A phenylalanine on a loop stood out at this site on the target, a Secretion system C-terminal sorting domain-containing protein. The binder was a 93-residue minibinder. All structures and effects were computed, and none came from experiment.

Target sequence: MKKYIHFILTSFITLNLGLASCNKTAEEDKLCTSFTSAPVVKVEGAKTAAVNQTIALIVSFPCFSSCGNFGNYQQTVTGNTTIINVMAKYQGCICTQDVPTRQSIYNFSASQPGIYYLKFLQTANAYLIDTITVQ

Starting binder: SKKQSMILVEHMLPYIPERSKDIKRKIRHYQKKLKNKKLSKEKRKEIKERIKLLRKQKKDMIIYNFDTILKLLREYGKDTKEVEKLYKYYLKN

In silico complex, binder last:
């Protein structure tokens, strides 16, 4: 009986500390997390693919502080043209000022033969276009 | 290379006001937290130091990015007058 009571009390104290820590961490993560479009400066990889073959492209982009890393791709497909925006994720309240270059994988495949245009956003009206021949 | 440097310049210019707004938003968040009368003395000091660091980060971001842009423009013989005006504006704002 005494052993189980001490175990229960210890567990309650540990749970309370965890809850307080979780709440503080979640608030700081929301405040100090943001997403910003990053300009694509280089795309490397195959220029051809077989039908239904997935090729991996290496996409390079600068971030504008030490806290920036790859977040996600935003893309819009229209026919054989895909517009791709790299969203850099900035995580952390205090960051050093530099311009690190980051890389992420972009996977491409197509089920129909043809010429495909991958338009990676650089500036508001400029793209780096990667052309893939699928056959 | 010259092409890559000019792409960086073109992207950094619109990025600066966006980052300034984001840092200002963080500062306002912590200023509102200081209105909580139930804060311990130690927590209040911690929040005040964080606001001070965010103000420094904003100034450092403005200086670093505009100095980099101007250095690149001068290296490639580009006009700097518009960027110098923007630099002066963002140091004040």
């Amino acid at each position: 009986m005494k052993k189980y009571i001490h175990f229960i009390l210890t567990s309650f104290i540990t749970l309370n500390l965890g809850l307080a820590s979780c709440n503080k961490t979640a608030e700081e993560d929301k405040l100090c997390t943001s997403f910003t479009s990053a300009p694509v400066v280089k795309v490397e990889g195959a220029k051809t693919a077989a039908v239904n073959q997935t090729i991996a492209l290496i996409v390079s982009f600068p971030c504008f502080s030490s806290c920036g890393n790859f977040g996600n791709y935003q893309q819009t497909v229209t026919g054989n043209t895909t517009i791709i925006n790299v969203m850099a994720k900035y995580q952390g309240c205090i960051c050093t000022q530099d311009v690190p270059t980051r890389q992420s994988i972009y996977n491409f495949s197509a089920s129909q033969p043809g010429i495909y245009y991958l338009k990676f956003l650089q500036t508001a009206n400029a793209y780096l276009i990667d052309t893939i021949t699928v056959q | 290379s010259k092409k890559q440097s000019m792409i960086l310049v073109e992207h950094m210019l619109p990025y600066i006001p966006e980052r300034s707004k984001d840092i200002k938003r963080k500062i306002r968040h912590y200023q509102k937290k200081l209105k909580n009368k139930k804060l311990s003395k130690e927590k209040r000091k911690e929040i005040k130091e964080r606001i001070k660091l965010l103000r420094k980060q904003k100034k450092d971001m403005i200086i670093y990015n505009f100095d980099t842009i101007l250095k690149l423009l001068r290296e490639y013989g580009k006009d700097t007058k518009e960027v110098e005006k923007l630099y002066k504006y963002y140091l004040k704002n």

At the start, L8, H11, M12 and Y15 on binder helix 1 gathered around that phenylalanine, target F64, while K26, H29 and Y30 lay against target L31. Helix 2 reached target I94 and Q97. Each variant was compared with its parent, the best design so far.

## Variant 1: E18V/R19Q

The E18V/R19Q variant's predicted affinity increased. On helix 1, E18 had grazed target T36, and valine made no lasting contact. R19 had lacked a partner, whereas glutamine hydrogen-bonded to the backbone of target F64. Binder R25 and Q57 also gained bonds to the target backbone, so the benefit may have been distributed. Both swaps were kept.

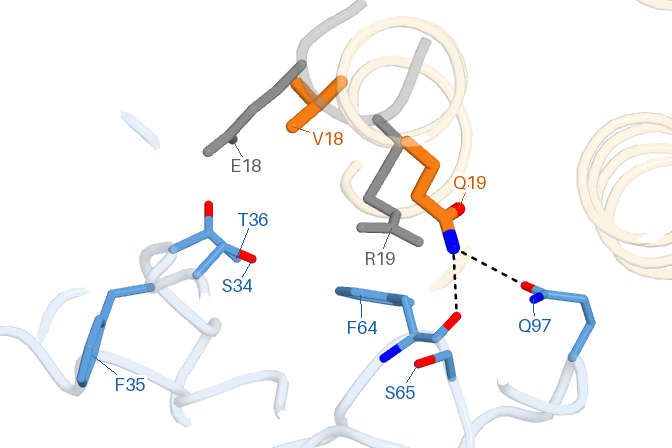
E18V/R19Q near target T36 and F64, with old side chains gray, new ones orange and target residues blue. The close-ups each come from a single predicted structure, whose polar contacts are dashed; the discussion ignores those that don't recur across predictions.

## Variant 2: H11G/Y15F

H11G/Y15F was a predicted gain for binding. Glycine gave up most of histidine's packing and its bond to the backbone of target Q122. Phenylalanine stayed on target F64 and exchanged target T36 for Y90, suggesting that a plain ring suited these aromatic neighbours, though neither swap was tested alone. Both entered the parent.

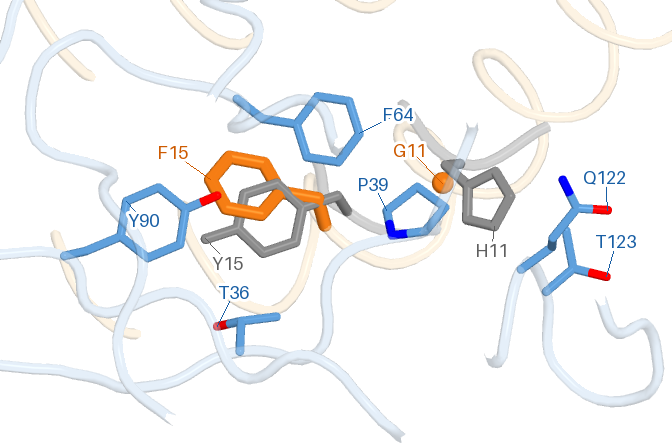
H11G/Y15F with target P39, F64, Y90 and Q122.

## Variant 3: I7Y/Y30G

Once I7Y/Y30G was in the sequence, predicted affinity was far lower. I7 had rested on target Q122 and Y30 on target L31, but the variant could not be placed reliably. Crowding at one end of helix 1 and lost packing at the other were possible causes.

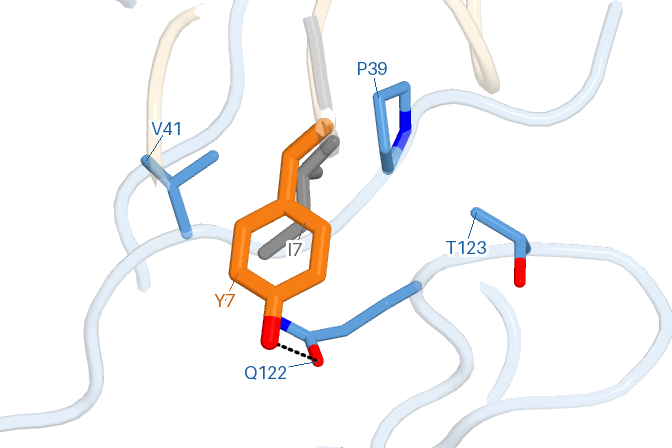
I7Y with target P39, Q122 and T123.

## Variant 4: I7V/L54V

The I7V/L54V variant's modelled affinity decreased. V7 still met target Q122 and added P39. On helix 2, the shorter V54 no longer reached target I94, and binder Q57 let go of target C95, pointing to a looser fit along that helix.

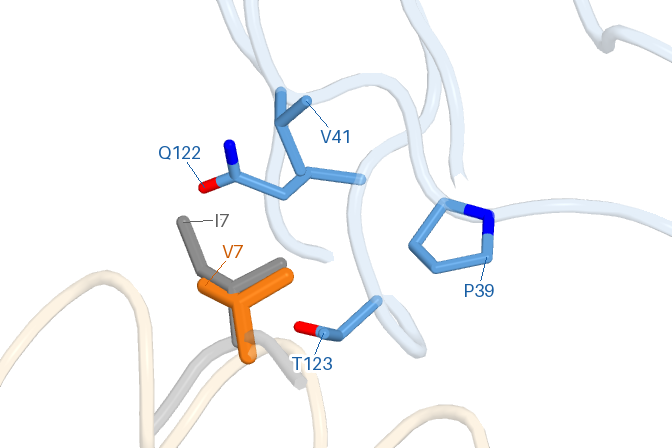
I7V beside target P39 and Q122.

## Variant 5: E10L/Q57F

E10L/Q57F was a large predicted loss, leaving no trustworthy model of the complex. E10 had hydrogen-bonded to target T123, and Q57 to the backbone of target C95. Neither hydrophobic side chain could supply such a bond, which may have contributed.

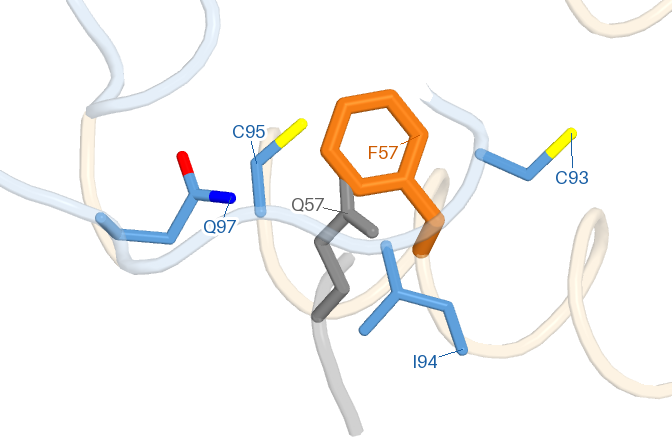
Q57F with target I94, C95 and Q97.

## Variant 6: F15P/L53A/Q57A

With F15P/L53A/Q57A in place, expected affinity was far lower and the binder's position was uncertain. The swaps removed the ring against target F64 and Y90 and trimmed the side chains on target I94 and C95. Proline, lacking a backbone NH, may also have distorted helix 1.

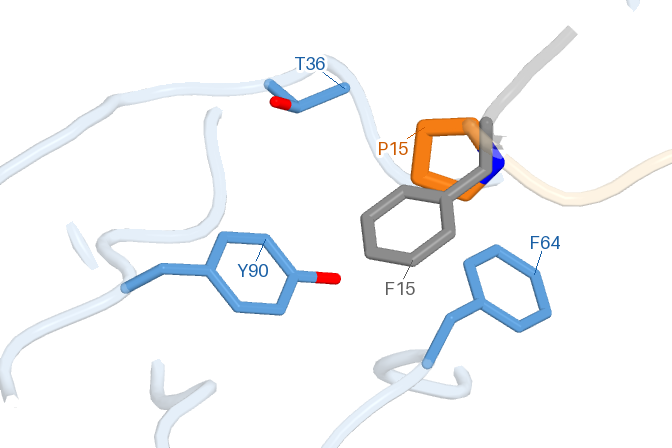
F15P overlaid on the parent's pose, with target T36, F64 and Y90.

## Variant 7: R50A/L54F

The R50A/L54F variant's computed affinity fell sharply. Alanine erased a salt bridge from helix 2 to target E28, and position 54 moved from target I94 to C93. The binder shifted, losing bonds to the backbone of target G92 and C95. New bonds to target S34 apparently did not compensate.

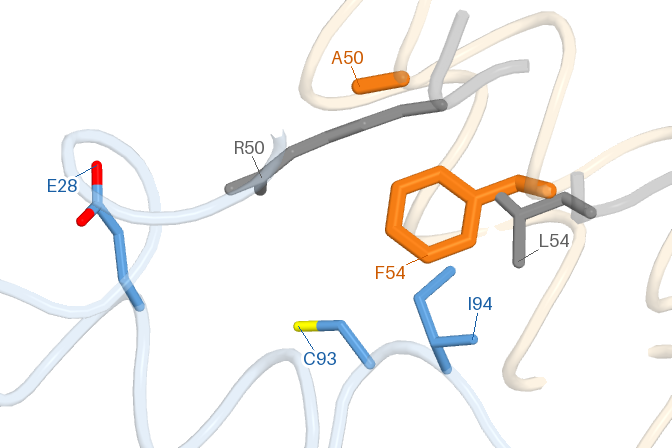
R50A/L54F with target E28, C93 and I94.

## Variant 8: K26I/Q57I

K26I/Q57I was a loss for predicted binding. I26 preserved lysine's packing on target L31 and C32, while I57 only brushed target C93 and I94. The isoleucine side chains could not replace the bonds to target G92 and C95, and the binder moved, shedding packing at L8, Y30 and L54.

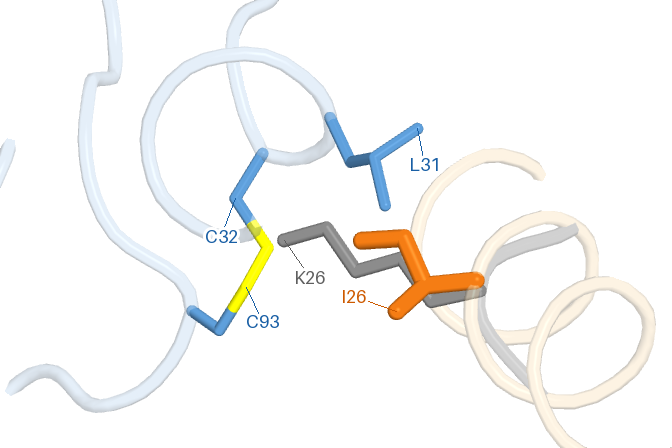
K26I with target L31, C32 and C93, the parent overlaid on the variant's pose.

## Variant 9: L8R/Y64G

Once L8R/Y64G was introduced, modelled affinity was lower. L8 had sat against target F64, which arginine merely skimmed. On helix 2, glycine lost tyrosine's packing on target Q97 and V99. Both swaps probably left this largely hydrophobic patch less well covered.

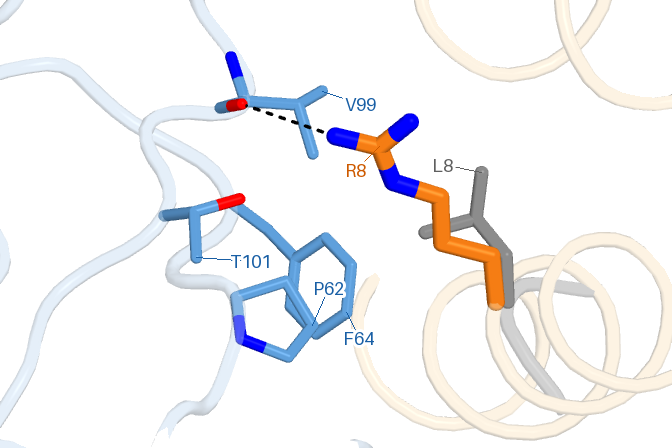
L8R among target P62, F64, V99 and T101.

## Variant 10: R25L/L53H

The R25L/L53H variant's predicted affinity dropped steeply. Leucine lost arginine's bond to the backbone of target L31. Histidine maintained position 53's contact with target I94, but binder L54 came off that residue and Q57 lost its bond to target C95. Both helices therefore seemed less well anchored.

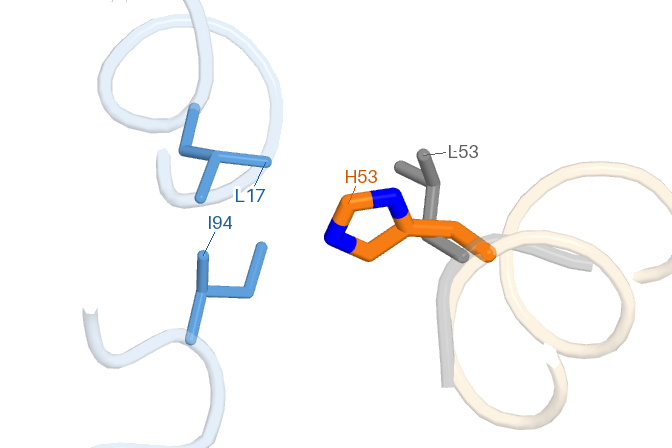
L53H with target L17 and I94, the parent overlaid on the variant's pose.

## Variant 11: M12L/V18H/L53V

M12L/V18H/L53V was a computed loss for binding. L12 and V53 retained their respective target partners, F64 and I94, and H18 pressed closer to target T36 than valine had. The cost may have lain elsewhere, as binder K26 lost its bond to target G92 and L54 and Q57 lost packing.

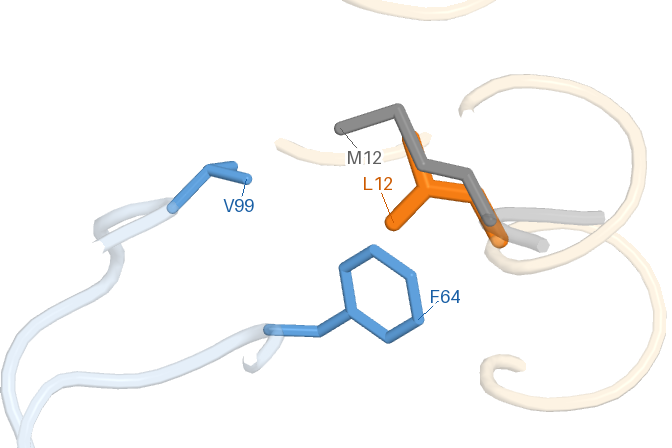
M12L beside target F64 and V99.

## Variant 12: L53H/L54D

With L53H/L54D in the sequence, expected affinity was lower. Both leucines had leaned on target I94, whereas histidine touched it only lightly and aspartate found no stable partner. Polar side chains were probably a poor match for this hydrophobic stretch of loop.

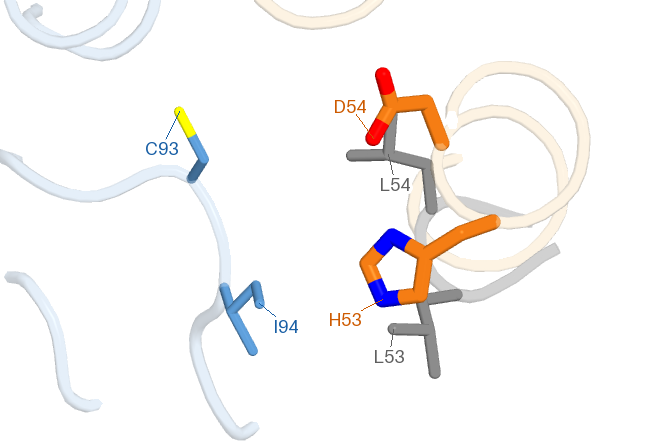
L53H/L54D with target C93 and I94.

## Variant 13: D22N/K26E/Q57A

The D22N/K26E/Q57A variant's predicted affinity increased. D22 had been unengaged, but asparagine settled against target L31 and C32. E26 lay on target L31 and C93, despite the like charge of target D29 nearby, and A57 met target I94. The bonds made by K26 and Q57 vanished, but the binder shifted so that Q19 bonded to the backbone of target G92 and I23 reached target C93. This new seating may have outweighed the losses. All three swaps were carried forward.

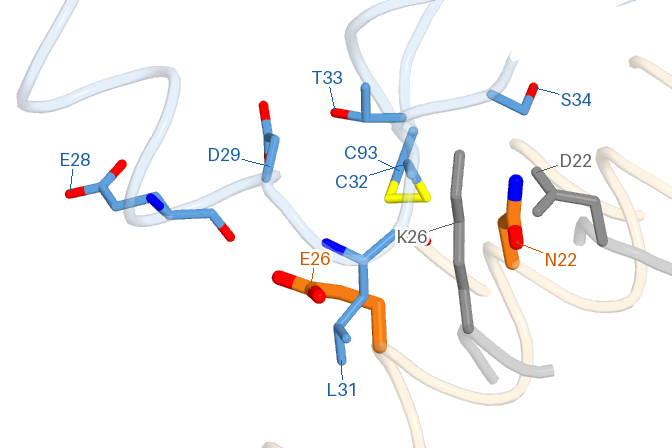
D22N/K26E with target D29, L31, C32 and C93.

## Variant 14: L8Y/V18H

L8Y/V18H was a modelled loss for binding. Tyrosine kept leucine's contact with target P62 and added V99, while H18, like valine, only grazed target T36. Binder I7 slipped off target Q122, but the contacts offered no clear explanation.

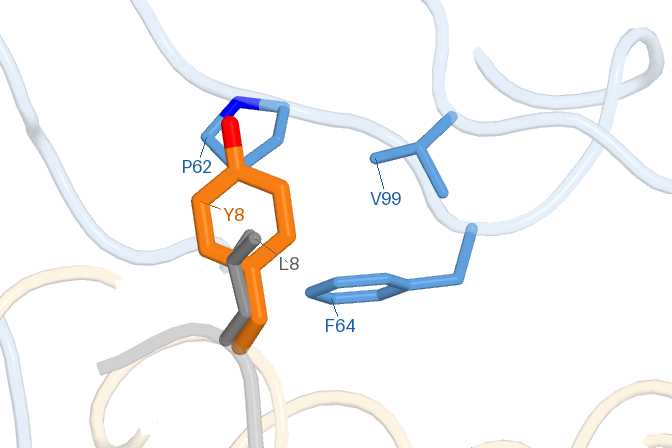
L8Y with target P62, F64 and V99.

## Variant 15: M12K/P14N

Once M12K/P14N was in the sequence, predicted affinity was higher. Lysine lay against target F64 as methionine had, presumably through its hydrocarbon stem. N14 lightly touched target T36, where proline had made no lasting contact, and removing proline may have relaxed helix 1. Binder L8 moved onto target F64 and V99, and E10 bonded to the backbone of target A124. Both swaps were kept.

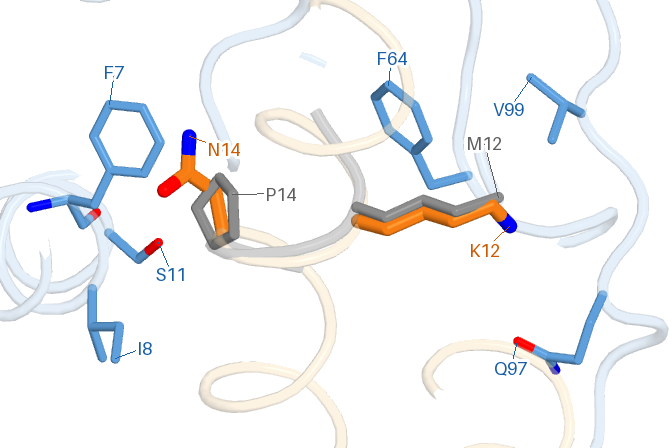
M12K/P14N with target F64, Q97 and V99, the parent overlaid on the variant's pose.

## Variant 16: N14D/N22D

The N14D/N22D variant's computed affinity decreased greatly, and no dependable bound arrangement emerged. N14 had brushed target T36, while N22 had rested on target C32 and bonded to target S34. Earlier parents had tolerated D22, so the added negative charge may have been costly only in this setting, with binder E26 nearby.

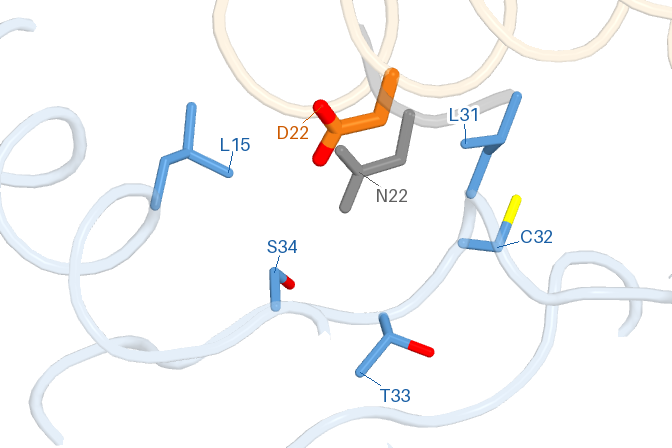
N22D overlaid on the parent's pose, with target L31, C32 and S34.

## Final design and target preferences

Variant 15 was the best overall, with predicted binding far better than at the start and a confidently modelled interface. It carried H11G/M12K/P14N/Y15F/E18V/R19Q/D22N/K26E/Q57A.

Final binder: SKKQSMILVEGKLNFIPVQSKNIKREIRHYQKKLKNKKLSKEKRKEIKERIKLLRKAKKDMIIYNFDTILKLLREYGKDTKEVEKLYKYYLKN

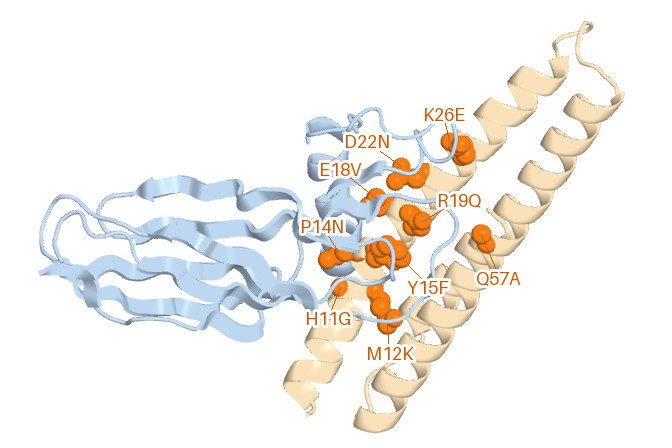
The final complex, with the target pale blue, the binder pale orange and side chains changed from the start as orange spheres.

The predictions favored nonpolar packing around target F64, supplied by leucine at binder position 8, a long side chain at 12 and phenylalanine at 15. Nearby, binder I7 and E10 held target Q122 to A124. Neutral amides at binder positions 19 and 22 suited target G92 and S34, while R25 bonded to the backbone of target L31 and K33 paired with target E27. On helix 2, the models favored leucine at 54 and alanine at 57 against target C93 and I94, with binder M61, Y64 and N65 around target Q97.

The predictions disfavored variants with larger side chains at binder positions 7 or 8, proline at 15, histidine at 18 or 53, any tested replacement of L54, bulky hydrophobic residues at 57, or aspartates at both 14 and 22. Since swaps always came in groups, these preferences were inferences and could depend on context: Q57A appeared in both a large predicted loss and a predicted gain.